# Tuning a minibinder against a Clan AA aspartic protease

The target is a Clan AA aspartic protease from the Cyanobacteriota/Melainabacteria group, possibly a single domain of it: MYLRKTKSITGQFDEAGRVLLPVTLMASDGFELIVEALVNLEFTGALVLPESLARSIGWRCLGARRVQIGNHVELLHHYIGVMSLGGTTQTVVALGSYRNVAEVGHKLLSGRRLTVDFARQSVIVEEVV

The starting design is a 63-residue minibinder: KPTFLWSEEANGKIILVVKNKDNTVTVRTLDKKGKYKGKTLPKGSKEAKEEIEKAIKEVYKKD

The site spans a target strand running from Phe31 to Val35, the loop around Asp29, and a helix carrying Ser52, Leu53, Arg55 and Ser56. All structures and binding changes here come from computer prediction, not from laboratory measurement. Each mutant is compared with the working design, the best so far.

## The binder's N-terminus and the target strand

Binder Pro2 rests against target Phe31 and makes a backbone hydrogen bond with target Ile34. Taken on its own, P2L is predicted to disfavor binding. Leucine keeps both contacts and adds a backbone bond to target Glu32, so the contacts do not explain the loss. Proline's ring may hold this loop in a useful shape.

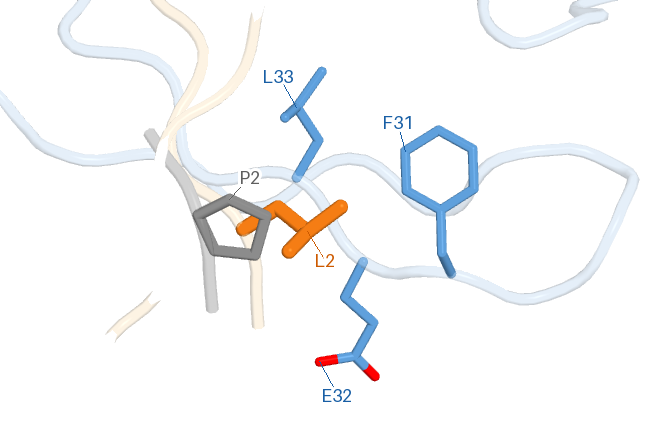
P2L near target Phe31, Glu32 and Leu33, with the old side chain gray, the new one orange and target residues blue. The close-ups each come from a single predicted structure, whose polar contacts are dashed; the text goes by what most predictions agree on, which may be fewer bonds.

F4L alters binder Phe4, which lies in the first strand, touches target Leu33, Val35, Pro50 and Leu53, and pairs its backbone with target Ile34. Predicted affinity falls. Leucine no longer reaches Pro50, and binder Ser7 loses its hold on target Ser52 and Leu53, although binder Leu16 picks up target Phe31. The smaller side chain probably fills this hydrophobic patch less well.

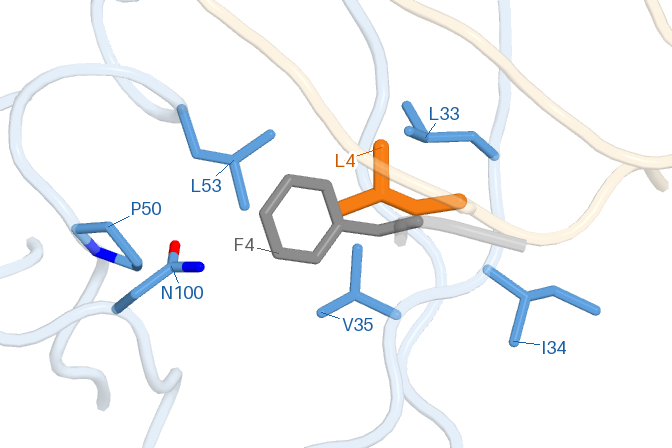
F4L among target Leu33, Ile34, Val35, Pro50 and Leu53.

The F4S mutant puts a small polar residue against the same hydrophobic patch. Its predicted binding is judged far worse. The binder shifts, leaving Ser4 grazing target Val116, Asp117 and Phe118, while binder Lys1 loses target Thr24 and its salt bridge to Glu32. The aromatic ring seems to help fix where the whole binder sits.

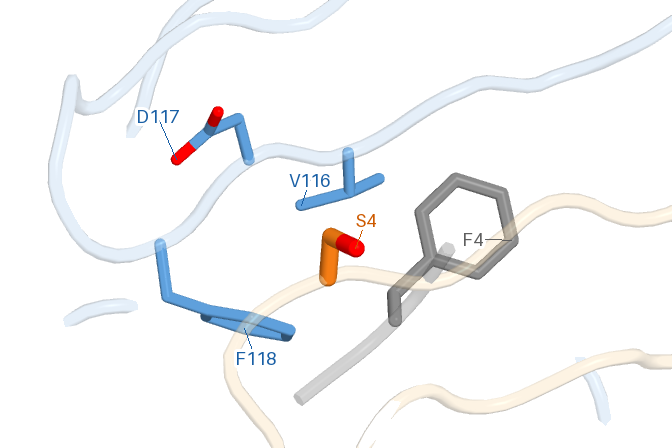
F4S near target Val116, Asp117 and Phe118, with the old binder laid onto the new pose.

P2N replaces the binder proline that touches target Phe31 and Ile34. It appears to disfavor binding strongly, and the model cannot place the binder reliably. Asparagine lacks both proline's rigidity and the nonpolar surface that leucine retains, which may explain the larger penalty.

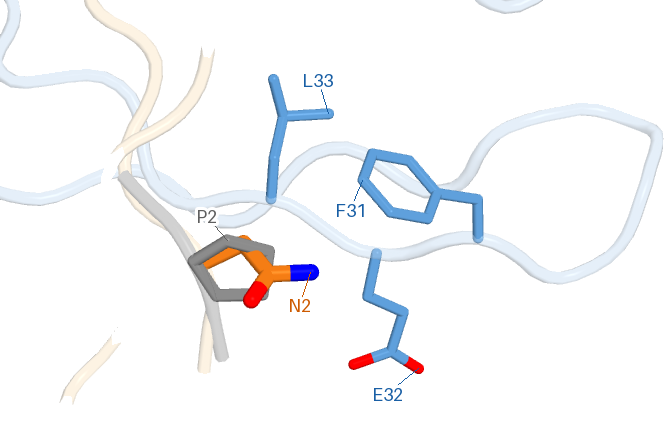
P2N beside target Phe31, Glu32 and Leu33.

## Between the target's strand and helix

L30M changes binder Leu30, a third-strand residue that only brushes target Arg55. Predicted affinity holds steady. Methionine makes the same faint contact, suggesting that this peripheral position accepts either nonpolar side chain.

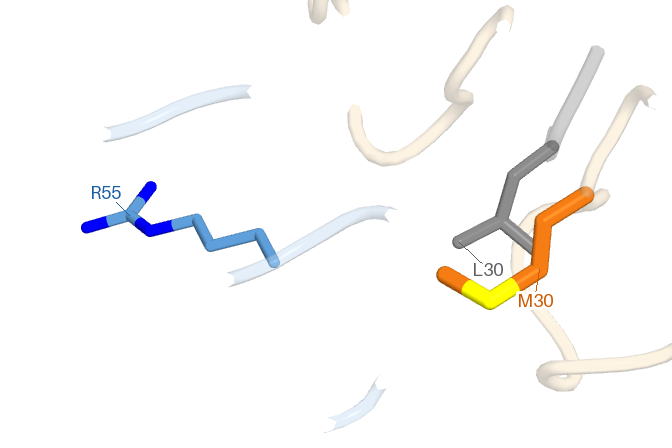
L30M near target Arg55.

The F4G mutant removes the binder side chain that meets target Leu33, Val35, Pro50 and Leu53. Its modelled binding is far worse, and no dependable placement emerges. Glycine offers the patch no side chain and tends to loosen strands. Together with leucine and serine, it suggests that position 4 needs hydrophobic bulk.

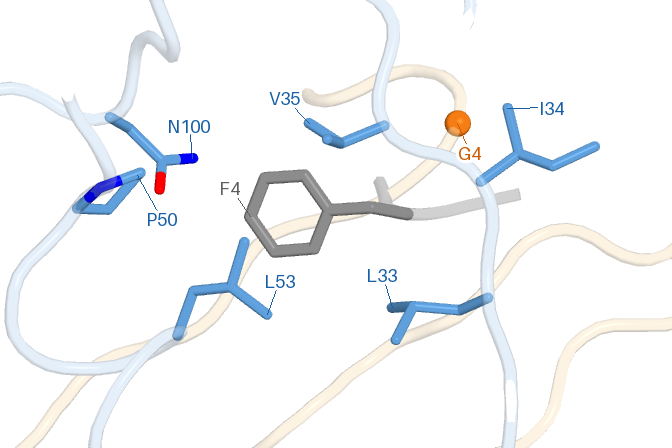
F4G laid onto the earlier design's pose, with target Leu33, Val35, Pro50 and Leu53.

Binder Leu16, in the second strand, lies against target Ser56. Taken alone, L16A is predicted to weaken binding sharply. Alanine hardly reaches Ser56. With target Phe31, Leu33, Leu53 and Ile57 nearby, shortening the side chain probably leaves a gap in largely hydrophobic surroundings.

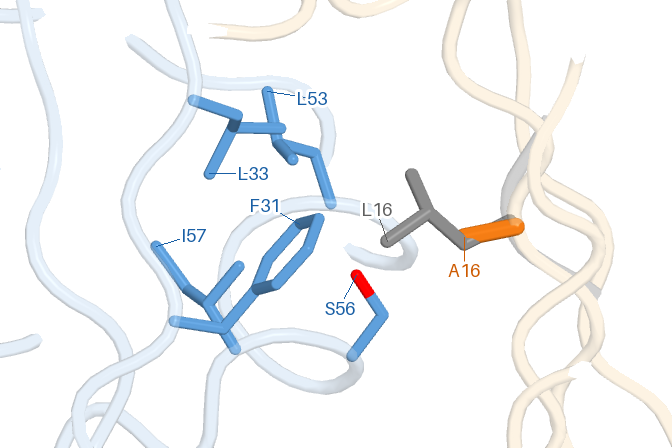
L16A with target Phe31, Leu33, Leu53, Ser56 and Ile57.

L16H places an imidazole ring where that leucine meets target Ser56. Expected affinity falls. Histidine touches Ser56 and hydrogen-bonds to it, and binder Thr3 and Ser7 gain contacts with target Ile34 and Asn100, respectively. However, binder Arg28 loses target Asp29 and Phe31. A new hydrogen bond apparently cannot make up for a poorer fit.

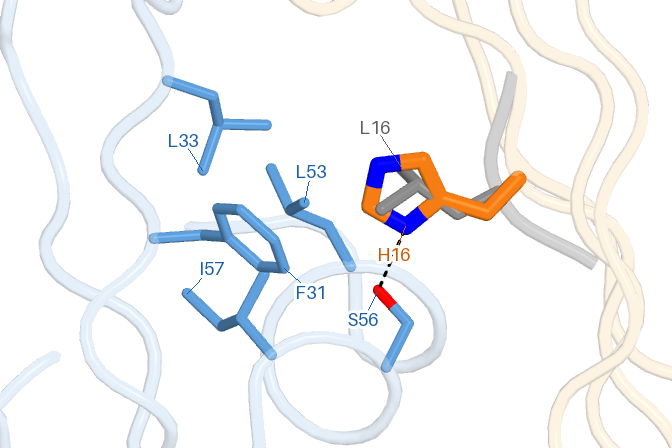
L16H with target Ser56 and nearby Phe31, Leu33, Leu53 and Ile57.

## The rim and the target loops

The L5V mutant changes binder Leu5, a first-strand residue that just grazes target Asn100. Its predicted binding is judged equivalent. Valine has no persistent contact with the target, so the original touch probably contributes little. The working design is still the starting sequence.

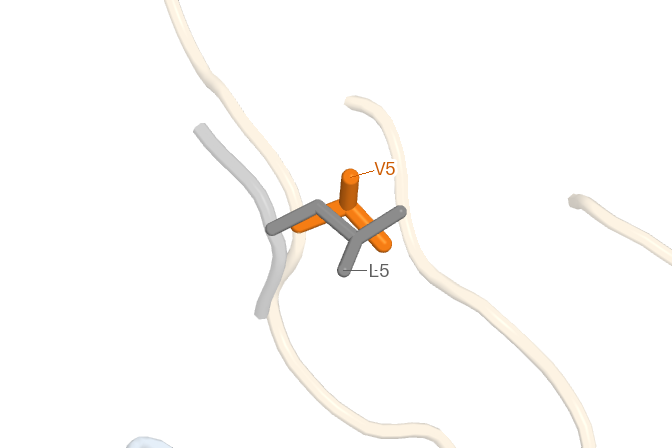
L5V, with no target residue close enough to draw.

Binder Arg28, in the third strand, forms a salt bridge with target Asp29 and leans on target Phe31. R28G appears to disfavor binding heavily, and the prediction settles on no trustworthy arrangement. Arginine suits this spot because its charged tip can meet the carboxylate while its long stem covers the aromatic ring. Glycine does neither and may also destabilize the strand.

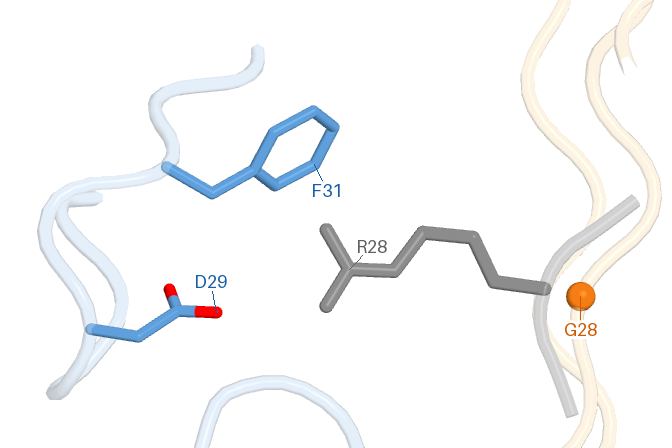
R28G laid onto the earlier design's pose, with target Asp29 and Phe31.

L5N substitutes a polar amide for the binder leucine that skims target Asn100. Predicted affinity rises, and L5N joins the working design. Asparagine makes no lasting target contact, while binder Ile14 leaves target Arg55 and binder Leu16 leaves target Ser56. These contacts do not explain the gain. Since valine is neutral, shortening alone seems insufficient, and the polar group may subtly change how the strand sits.

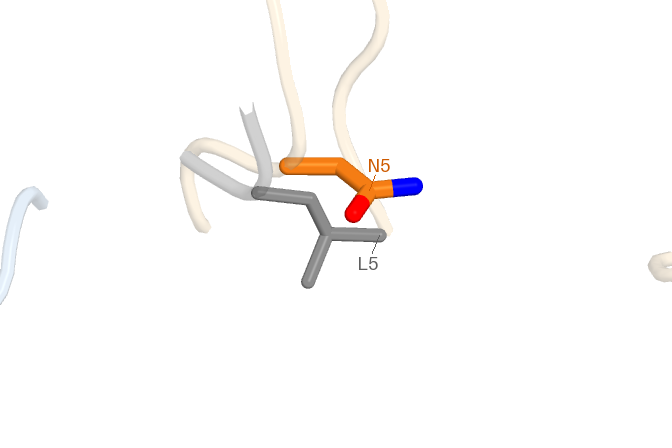
L5N, with no target residue near enough to show.

## The target helix

The E9Q mutant removes the charge from binder Glu9, which lies against target Arg55 in the working design. Its computed binding is far worse. Glutamine hydrogen-bonds to Arg55 and also touches target Ser52. Elsewhere, binder Val18 loses target Leu33, and binder Tyr36 loses target Asp29 and its bond to the Gly58 backbone. A negative charge near Arg55, its salt-bridge partner in the starting design, probably helps orient the binder.

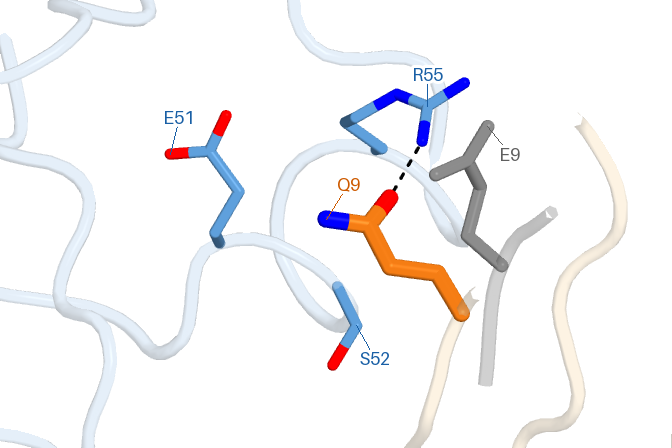
E9Q beside target Glu51, Ser52 and Arg55.

Binder Ile14, in the second strand, now sits against target Ser56. On its own, I14A is predicted to favor binding, and it is carried forward alongside L5N. Alanine still touches Ser56. Binder Tyr36 trades its hydrogen bond to the Ser56 backbone for bonds to target Ser28 and the Ile57 backbone. The smaller side chain may let the binder's sheet settle more comfortably against the helix.

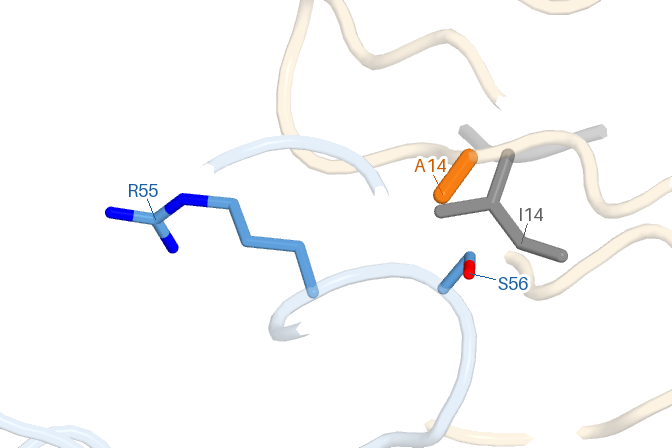
I14A beside target Arg55 and Ser56.

L16Y enlarges binder Leu16, which in the current working design contacts target Leu33. Predicted affinity drops steeply, and the model finds no convincing way to seat the binder. Tyrosine is probably too bulky here. Alanine and histidine also score below leucine, though on an earlier background, so this space seems to prefer a medium-sized aliphatic side chain.

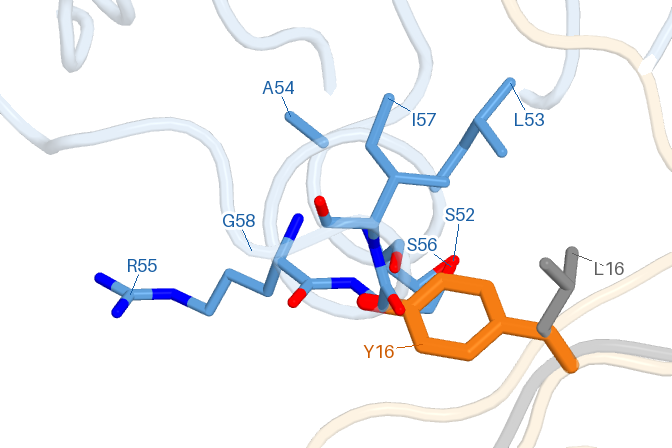
L16Y laid onto the earlier design's pose, with target residues Ser52 through Gly58.

## The flanks of the site

The Y36L mutant alters binder Tyr36, a fourth-strand residue that touches target Asp29 and hydrogen-bonds to target Ser28 and the backbones of Ile57 and Gly58. Its predicted binding is judged about the same, and tyrosine stays. Leucine keeps only the Asp29 contact. The lost bonds may be worth little because water can replace them, which also cautions against crediting them for the I14A gain.

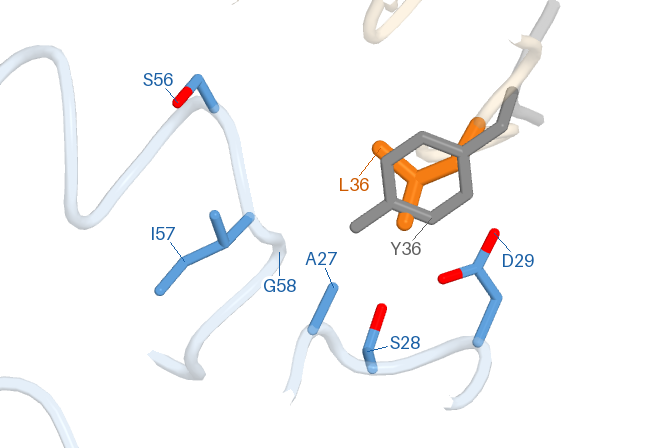
Y36L with target Ser28, Asp29, Ile57 and Gly58.

Binder Thr3, in the first strand, makes only glancing contact with target Ile34. T3Y appears to be binding-neutral in the model and is not kept. Tyrosine lies against target Ile34 and Glu36, and binder Pro2 gains target Leu33. Extra contact along this edge seems to bring no net benefit.

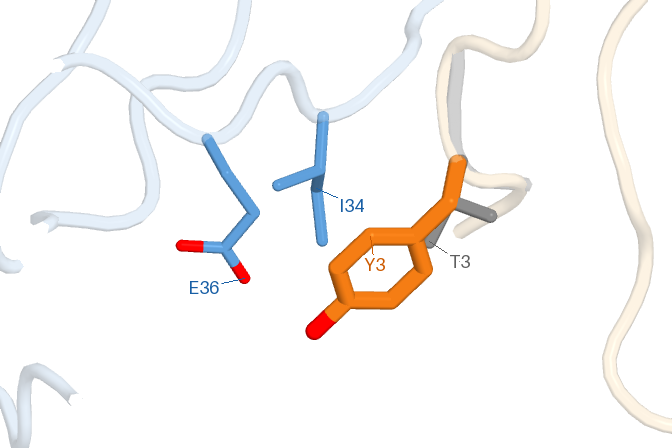
T3Y beside target Ile34 and Glu36.

## What the target wants

The best design overall carries L5N and I14A: KPTFNWSEEANGKAILVVKNKDNTVTVRTLDKKGKYKGKTLPKGSKEAKEEIEKAIKEVYKKD

Its interface is modelled with confidence, and its predicted binding is far better than that of the starting design.

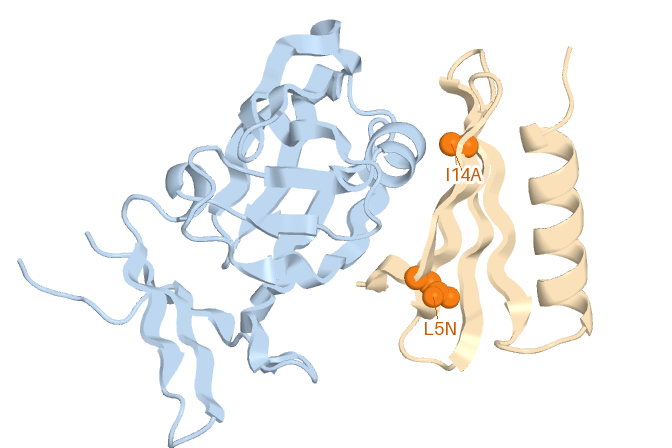
The final complex, with the target pale blue, the binder pale orange and the side chains that differ from the start as orange spheres.

The predictions favor a hydrophobic center: phenylalanine at binder position 4, against target Leu33, Val35 and Leu53, and leucine at position 16, against target Leu33. Around it they favor proline at binder position 2 beside target Phe31, arginine at 28 for target Asp29 and Phe31, and glutamate at 9 near target Arg55. Binder Lys1, Ser7 and Val18 also make contacts, but no mutant tests them directly.

Alanine is preferred to isoleucine at binder position 14, facing target Ser56, and asparagine to leucine at position 5, for reasons that remain unclear. Positions 3, 30 and 36 each tolerate the substitution tried.

The predictions argue against shrinking binder Phe4, replacing Pro2, removing the charge at 9 or the side chain at 28, and putting a tiny or aromatic residue at 16. An added hydrogen bond is no assurance of better predicted binding, as L16H and E9Q both show.